Side-chain substitutions in a nanobody against a Flavobacteriales AIG2-like protein

The starting design is a nanobody (VHH) of 120 residues, modelled with all three CDR loops and part of its framework against a gamma-glutamylcyclotransferase AIG2-like domain-containing protein from Flavobacteriales. All structures and binding outcomes here are computational predictions, untested by experiment.

Target sequence: MIHYLFVYGTLLKDANNDMSKFLASQSECIGQGYFKGKLYQVSWYPGAIVSDKSSEKVYGSIFKLKDAETVFNVLDEYEGIGEQYPKPHLFKKEQIIAFLEDGSSIEASVYVYNREIKGLNRVESGDFLSTMN

Starting nanobody: QLQLVESGGGLVQPGGSLRLSCEASGFTDSNYHSAWYRQAPGKQRELVAFIRGRGFTNYADSVKGRFTISRDNAKNTVYLQMNSLRPEDTAIYYCAKDDLSNEDPPKLYWGKGTPVTVSS

Structure prediction before any mutation:
């Protein structure tokens, strides 16, 4: 089965960090797009929630995974998912519909924020990289 | 009480090195999400490096290849090794840590900062 990953956060920051290099070695970027959701500034990193009723969008890149099990095992550690990490886990993996720039759509996995949102600042643009200087 | 205490800052010549330390106390979780920020006079505080999970690291472009973040969980301490220092690295350096102990949004705790001056 072919698996796709939607990335909207720190993994998109700068091609030369450890996790961006890992992702580049294990996947192919197939384009940019969005899913229906809301983006928040959680800490130095963002967190999104899925929101099908909203006109708001979370922008990012879609990657076709070569070995999905290997990639998800590494990304779960990166996102703090596992028995060794504080609960509730900060992020969780969800399935969403990603809308690409060419008008097509594709089902993808995304790591979304999994704690309370009250008190978090919105990233109203939905685009984390545009908030970075 | 939850505290972060930085040390290791000071005056150094261009091309020199410093090692910053950040000791955490009172936190009930390990140092899963820790970061270094810096703030130069008249500038916004900027992220320099972070470490998360089992040791994944990330660096701002301006410091990559010169700075190294690491941690010693036995000592509840996070380090920033700064090599090949430049005058533009002059700033107050702040340690930051997320508190992940409950279901609330992470509360970001800050140290007092340790000043670093790179000048001939």
């Amino acid at each position: 089965m072919i698996h796709y990953l939607f990335v909207y956060g720190t993994l998109l920051k700068d091609a030369n960090n450890d996790m961006s290099k890992f992702l580049a070695s294990q996947s192919e970027c197939i384009g940019q797009g969005y899913f229906k959701g809301k983006l928040y500034q959680v800490s130095w990193y963002p967190g999104a929630i899925v929101s099908d009723k909203s006109s708001e969008k979370v922008y990012g890149s879609i990657f076709k995974l070569k070995d999905a099990e290997t990639v998800f095992n590494v990304l779960d550690e990166y996102e703090g998912i596992g028995e060794q990490y504080p609960k509730p886990h900060l992020f969780k993996k969800e399935q969403i519909i990603a809308f690409l720039e060419d008008g097509s759509s594709i089902e993808a996995s995304v790591y979304v924020y999994n704690r309370e949102i009250k008190g978090l600042n919105r990233v109203e643009s939905g685009d984390f990289l545009s908030t970075m200087n | 009480q939850l505290q972060l205490v930085e040390s290791g800052g000071g005056l150094v010549q261009p091309g020199g090195s410093l090692r910053l330390s950040c000791e955490a106390s009172g936190f009930t979780d390990s140092n899963y999400h820790s970061a270094w920020y810096r703030q130069a006079p008249g500038k916004q505080r900027e992220l320099v490096a972070f470490i998360r999970g089992r040791g994944f690291t990330n660096y701002a472009d301006s410091v990559k290849g010169r700075f190294t973040i690491s941690r010693d969980n036995a000592k509840n301490t996070v380090y920033l090794q700064m090599n090949s220092l430049r005058p533009e690295d002059t700033a107050i350096y702040y340690c930051a840590k997320d508190d992940l102990s409950n279901e609330d949004p992470p509360k970001l705790y800050w140290g007092k900062g340790t000043p670093v001056t790179v000048s001939s």

Residues are numbered sequentially along each chain, without an antibody scheme. The nanobody gathers His33, Ala35, Leu47, Phe50, Asp98 and Leu108 around target Trp44. In CDR2, Phe56 rests against target Met19, Val74, Glu77 and Tyr78. In CDR3, Asp98 hydrogen-bonds to target Ser43 and Tyr45, and the loop continues along target Pro86, Arg115 and Glu116. Each mutant is compared with its parent, the best design so far.

1. N102R/P105G is predicted to bind far worse. In the parent, the Asn102 backbone hydrogen-bonds to target Arg115, and Pro105 lies against target Glu116 and Leu120. The mutant cannot be placed reliably. Glycine may loosen CDR3, or arginine may be repelled by target Arg115.

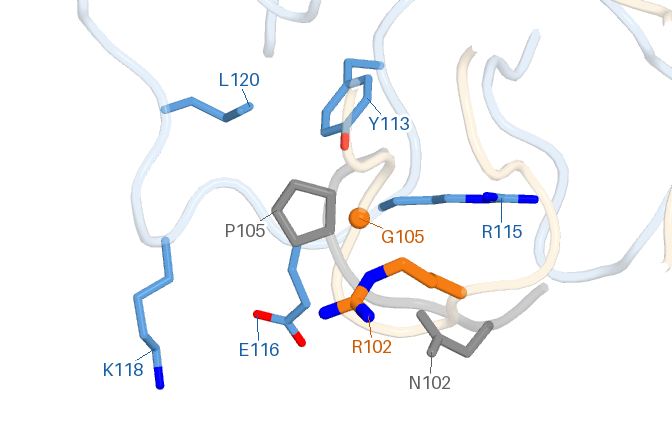
N102R/P105G near target Arg115, Glu116 and Leu120, with old side chains gray, new ones orange and target residues blue. Dashes in these pictures mark polar contacts in a single prediction; the description keeps to bonds found in a majority of the models.

2. Y32P leaves predicted binding essentially unchanged and is not kept. Proline meets target Tyr85 as tyrosine does, suggesting that this CDR1 contact needs no aromatic ring.

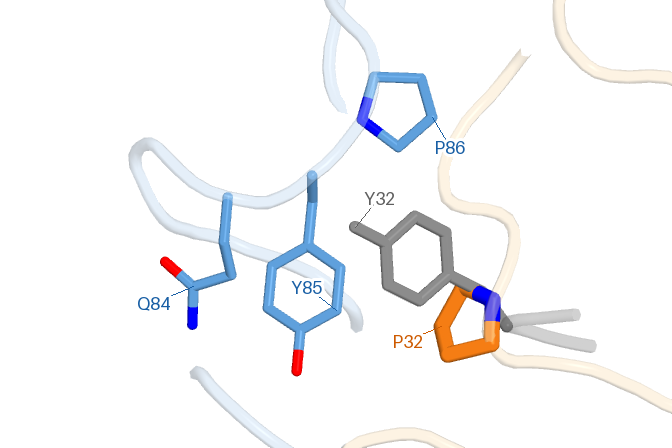
Y32P beside target Gln84, Tyr85 and Pro86.

3. For R54S/P105S, the predicted effect is strongly negative. It replaces CDR2 Arg54, which touches target Glu77, and the proline against target Glu116 and Leu120, and no dependable complex emerges. Losing Pro105 is a plausible cause shared with mutant 1, though neither mutant isolates it.

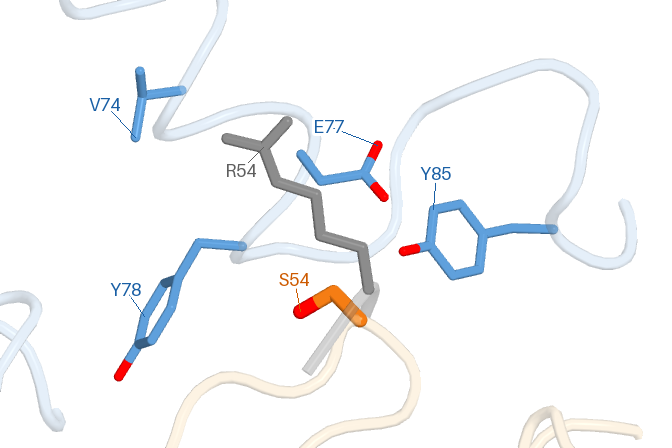
R54S with target Val74, Glu77, Tyr78 and Tyr85.

4. H33N is expected to enhance affinity and becomes the parent. Asparagine preserves this CDR1 position's contact with target Trp44 and adds a hydrogen bond to target Tyr45. The compact amide may fit beside these rings more easily than histidine does.

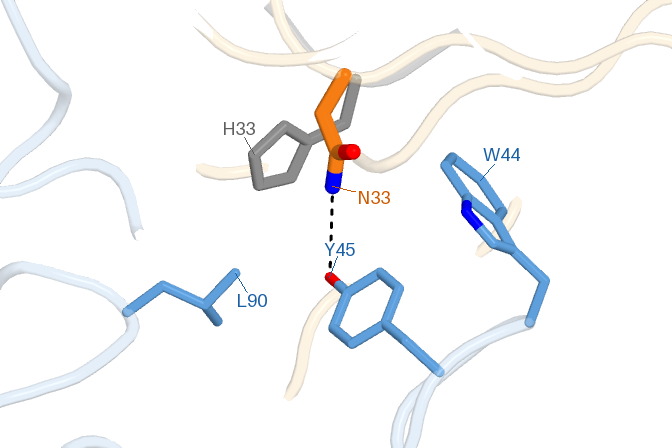
H33N beside target Trp44, Tyr45 and Leu90.

5. N33V/D98Y is expected to reduce affinity sharply. In the parent, both residues pack against target Trp44 and hydrogen-bond to target Tyr45, with Asp98 also bonding to target Ser43. The mutant has no credible binding mode, perhaps because valine's side chain cannot hydrogen-bond and tyrosine crowds the site.

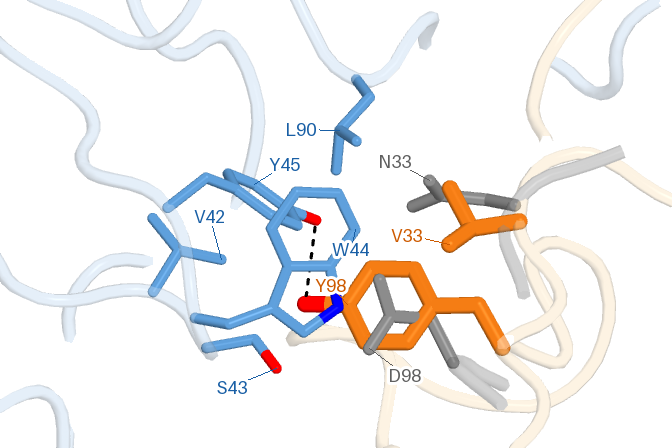
N33V/D98Y with target Ser43, Trp44 and Tyr45.

6. The predicted effect of F50T is neutral, so the parent stays. Threonine keeps this CDR2 position's contact with target Trp44 but loses target Thr10, while CDR3 exchanges contacts around target Arg115. A large ring appears dispensable here.

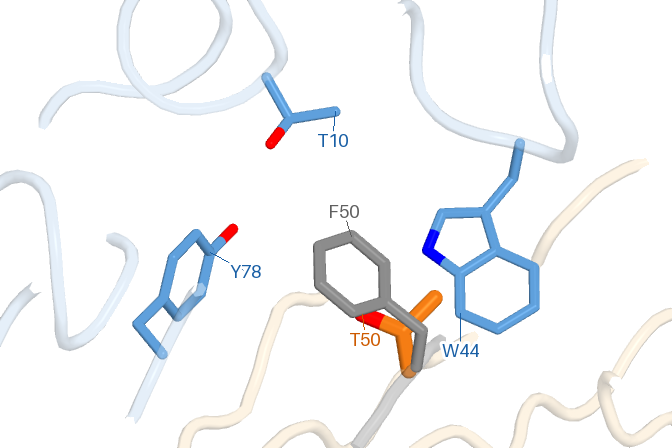
F50T near target Thr10, Trp44 and Tyr78.

7. F50S/D98H is predicted to bind worse. Ser50 gives up target Thr10, whereas His98 retains the hydrogen bonds to target Ser43 and Tyr45 but packs against Ser43 in place of Trp44. Since F50T is tolerated, histidine is the likelier cause, although serine may contribute.

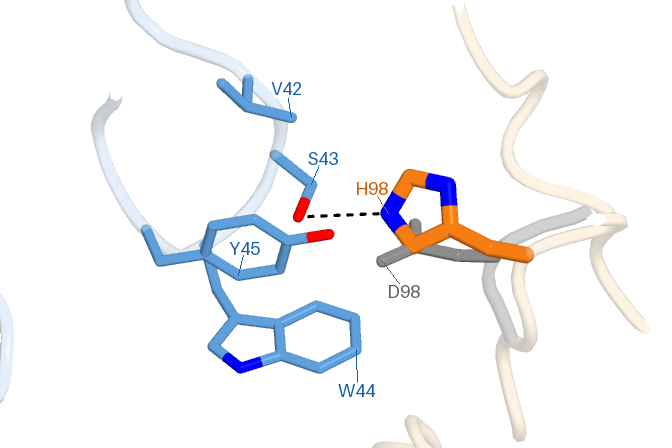
D98H beside target Ser43, Trp44 and Tyr45.

8. R52V/P106V has a positive predicted effect, and both substitutions are carried forward. Val52 still contacts target Tyr78, without arginine's hydrogen bond to that backbone or its salt bridge to target Glu79. Val106 keeps target Val42 and Tyr113 but leaves Leu90. Elsewhere, nanobody Ser30, Asn31 and Pro105 gain contacts with target Gln84, Pro86 and Lys118, respectively, while losses include the Asn33 hydrogen bond. Compact nonpolar side chains may let the loops settle more favorably, but neither valine can be credited alone.

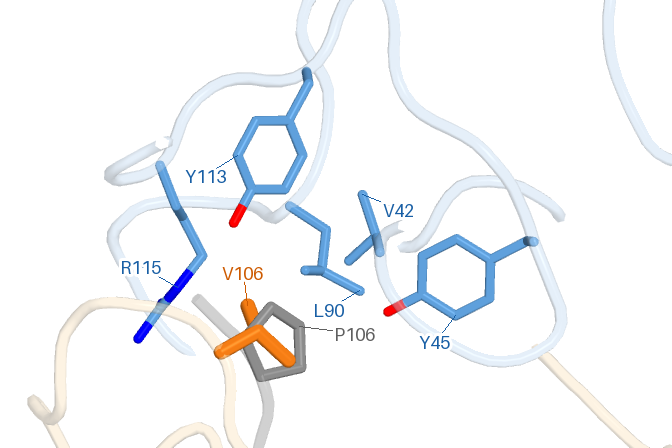
P106V among target Val42, Leu90 and Tyr113.

9. A large reduction in affinity is expected for S34M/G55R. Residue 34 only grazes target Trp44 before and after. Arg55 forms a salt bridge with target Glu77 where glycine has no stable contact, but nanobody Asp29 loses target Pro86. Position 34 usually faces a nanobody's core, so methionine may disturb the support for CDR1.

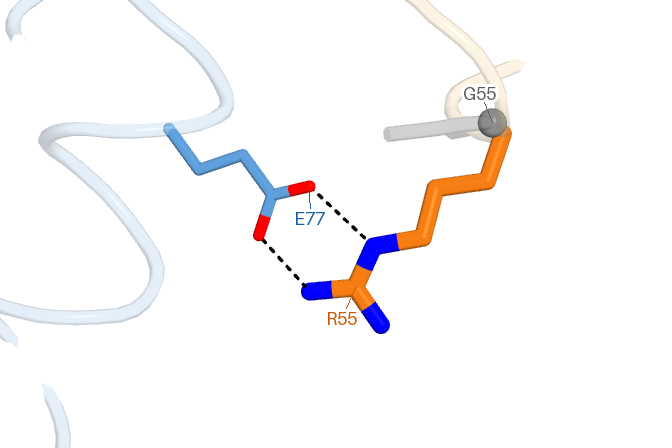
G55R with target Glu77.

10. G55R alone is predicted to bind worse. The salt bridge to target Glu77 forms again, yet the contacts that mutant 8 gains with target Gln84, Pro86 and Lys118 disappear. Glycine may allow a CDR2 turn that arginine strains. The larger penalty in mutant 9 suggests that S34M adds a cost.

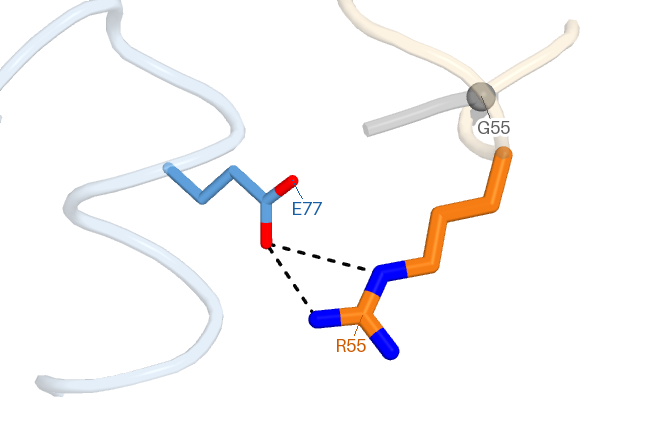
The single substitution G55R beside target Glu77.

11. For A96I, the predicted effect is negative. Isoleucine, at the base of CDR3, packs against target Trp44, which alanine scarcely reaches. However, nanobody Asp29 and Leu100 lose target Pro86, and Ser30 loses its bond to target Gln84. The extra bulk may push neighboring loops out of position.

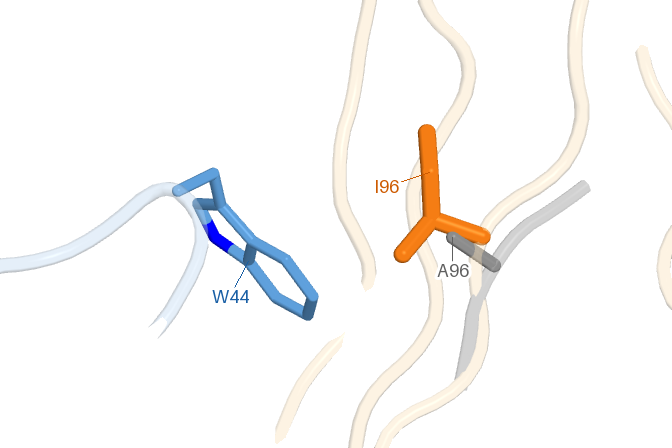
A96I next to target Trp44.

12. E103P is expected to reduce affinity. Glutamate only brushes target Arg115, while proline rests on target Pro88 and nanobody Asn31 loses target Pro86. This exchange does not clearly explain the result, though proline may restrict CDR3 unfavorably.

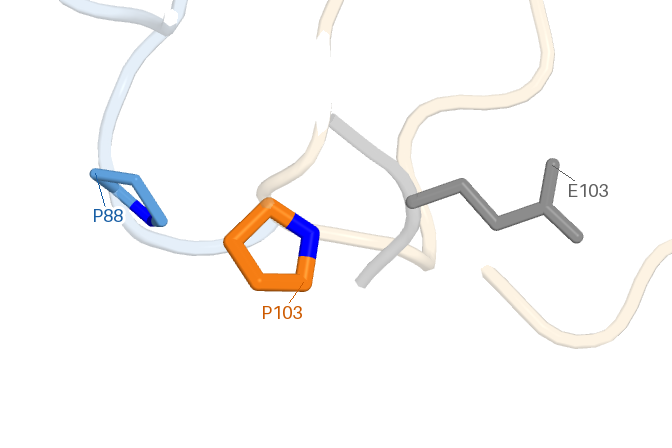
E103P near target Pro88, with the parent superimposed on the mutant's pose.

13. F56R/L100P is predicted to bind much worse. The parent's Phe56 covers target Met19, Val74, Glu77 and Tyr78, and its Leu100 meets target Pro86, Leu90 and Arg115. No trustworthy arrangement is found for the mutant. Arginine would put charge on a largely nonpolar patch, and proline would shorten the side chain and constrain CDR3, so either could be responsible.

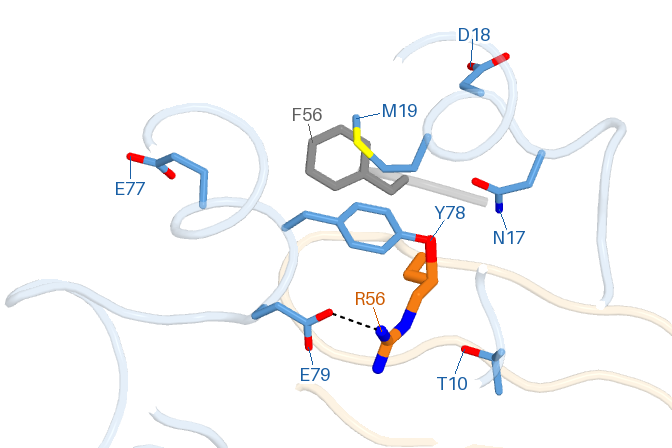
F56R with target Met19, Glu77 and Tyr78.

14. F50V/L100A has a strongly negative predicted effect. It shrinks the side chains facing target Thr10 and Trp44 (position 50) and target Pro86, Leu90 and Arg115 (position 100), and the mutant's placement is uncertain. Because position 50 tolerates the similarly sized threonine in an earlier parent, losing leucine is the likelier, though unproven, cause.

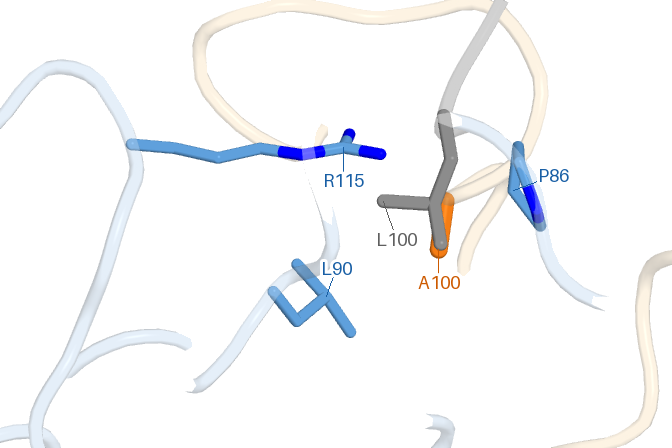
L100A among target Pro86, Leu90 and Arg115.

15. With S34F/R54G, affinity is expected to fall. Residue 34 remains marginal to target Trp44, and Gly54 replaces arginine's faint contacts with a backbone hydrogen bond to target Tyr85. Nanobody Asn31, Pro105 and Val106 lose target Pro86, Lys118 and Tyr113, respectively. Bulk at position 34 may be unfavorable, as in mutant 9, or glycine may loosen CDR2.

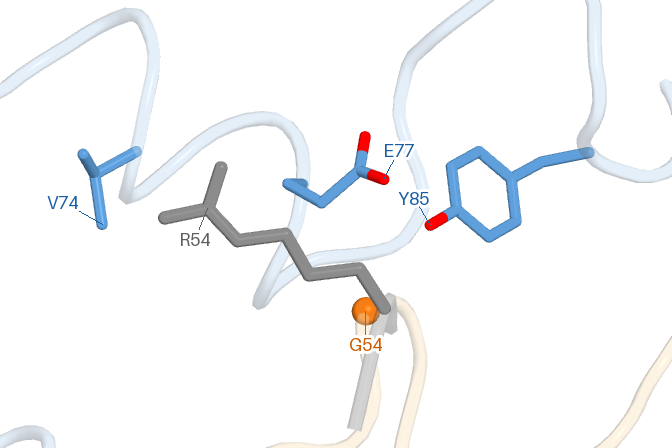
R54G near target Val74, Glu77 and Tyr85.

16. S30Y/D104S is predicted to bind worse. Tyr30 trades serine's hydrogen bond to the target Gln84 backbone for contact with target Pro86, which nanobody Asp29 and Asn31 lose and Tyr32 gains. Residue 104 stays at the fringe of target Arg115 and Glu116. The CDR1 rearrangement may explain the decline, although removing a negative charge near target Arg115 could also matter.

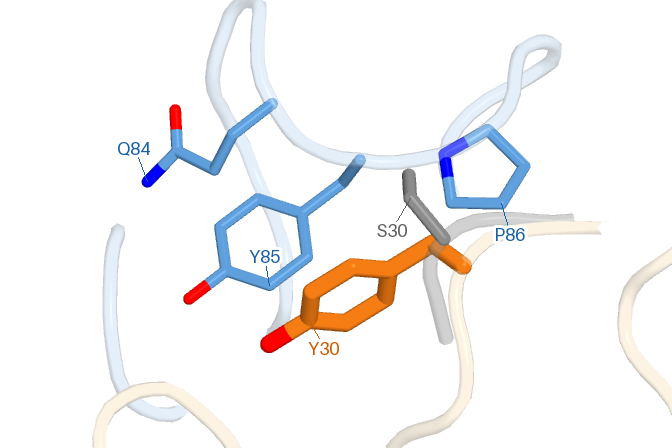
S30Y beside target Gln84, Tyr85 and Pro86.

17. Y32P/D98E is expected to enhance affinity and is kept. Pro32 contacts target Tyr85, whereas this parent's Tyr32 has no lasting target contact. Glu98 maintains the hydrogen bonds to target Ser43 and Tyr45 and regains packing against Trp44, while nanobody Phe50 picks up target Tyr78. The longer acidic side chain may fit better, but Y32P is neutral only in a different parent, so either substitution may contribute.

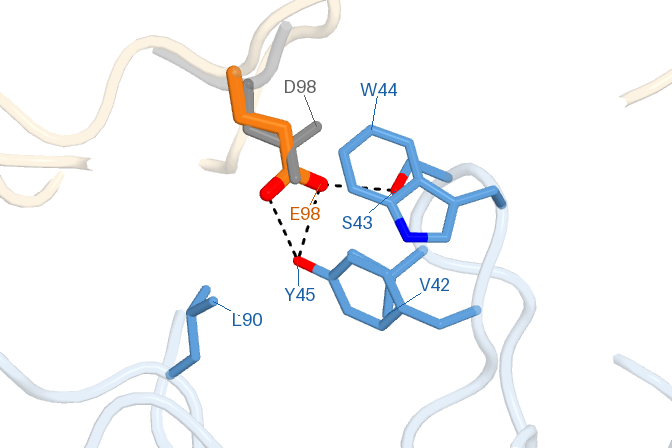
D98E with target Ser43, Trp44 and Tyr45.

The best design overall is Y32P/H33N/R52V/D98E/P106V. It forms a confidently modelled interface and is predicted to bind far better than the starting nanobody.

Final nanobody: QLQLVESGGGLVQPGGSLRLSCEASGFTDSNPNSAWYRQAPGKQRELVAFIVGRGFTNYADSVKGRFTISRDNAKNTVYLQMNSLRPEDTAIYYCAKEDLSNEDPVKLYWGKGTPVTVSS

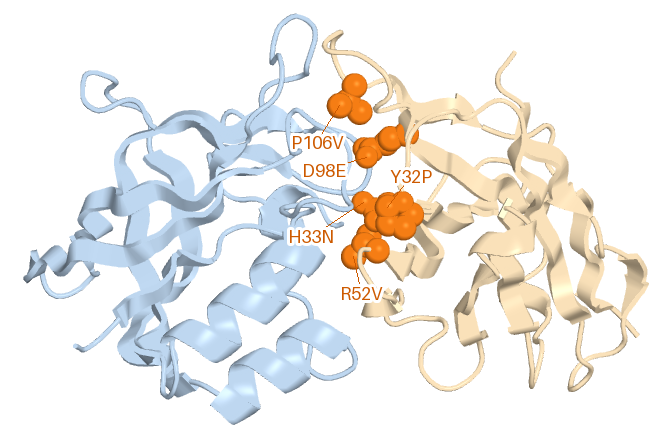
The final complex, with the target pale blue, the nanobody pale orange and side chains that differ from the start as orange spheres.

The predictions favor a binder that encloses target Trp44 without crowding it, using Asn33, Ala35, Tyr37, Leu47, Phe50 and Leu108, with threonine tolerated at position 50. Beside these, they favor an acidic residue at 98, glutamate in the best design, bonding to target Ser43 and Tyr45. Nonpolar side chains appear to carry the flanks: Phe56 and Val52 at target Tyr78, Leu100 at target Pro86, Leu90 and Arg115, Pro32 at target Tyr85, and Val106 at target Val42.

On the binder, the predictions disfavor arginine at 55, isoleucine at 96 and proline at 103. Less certainly, since the evidence comes from paired substitutions, they disfavor bulk at 30 or 34, aromatic rings at 98, and replacing Phe56, Leu100 or Pro105. Above all, they favor keeping the three loops seated together over gaining one local contact at the expense of others.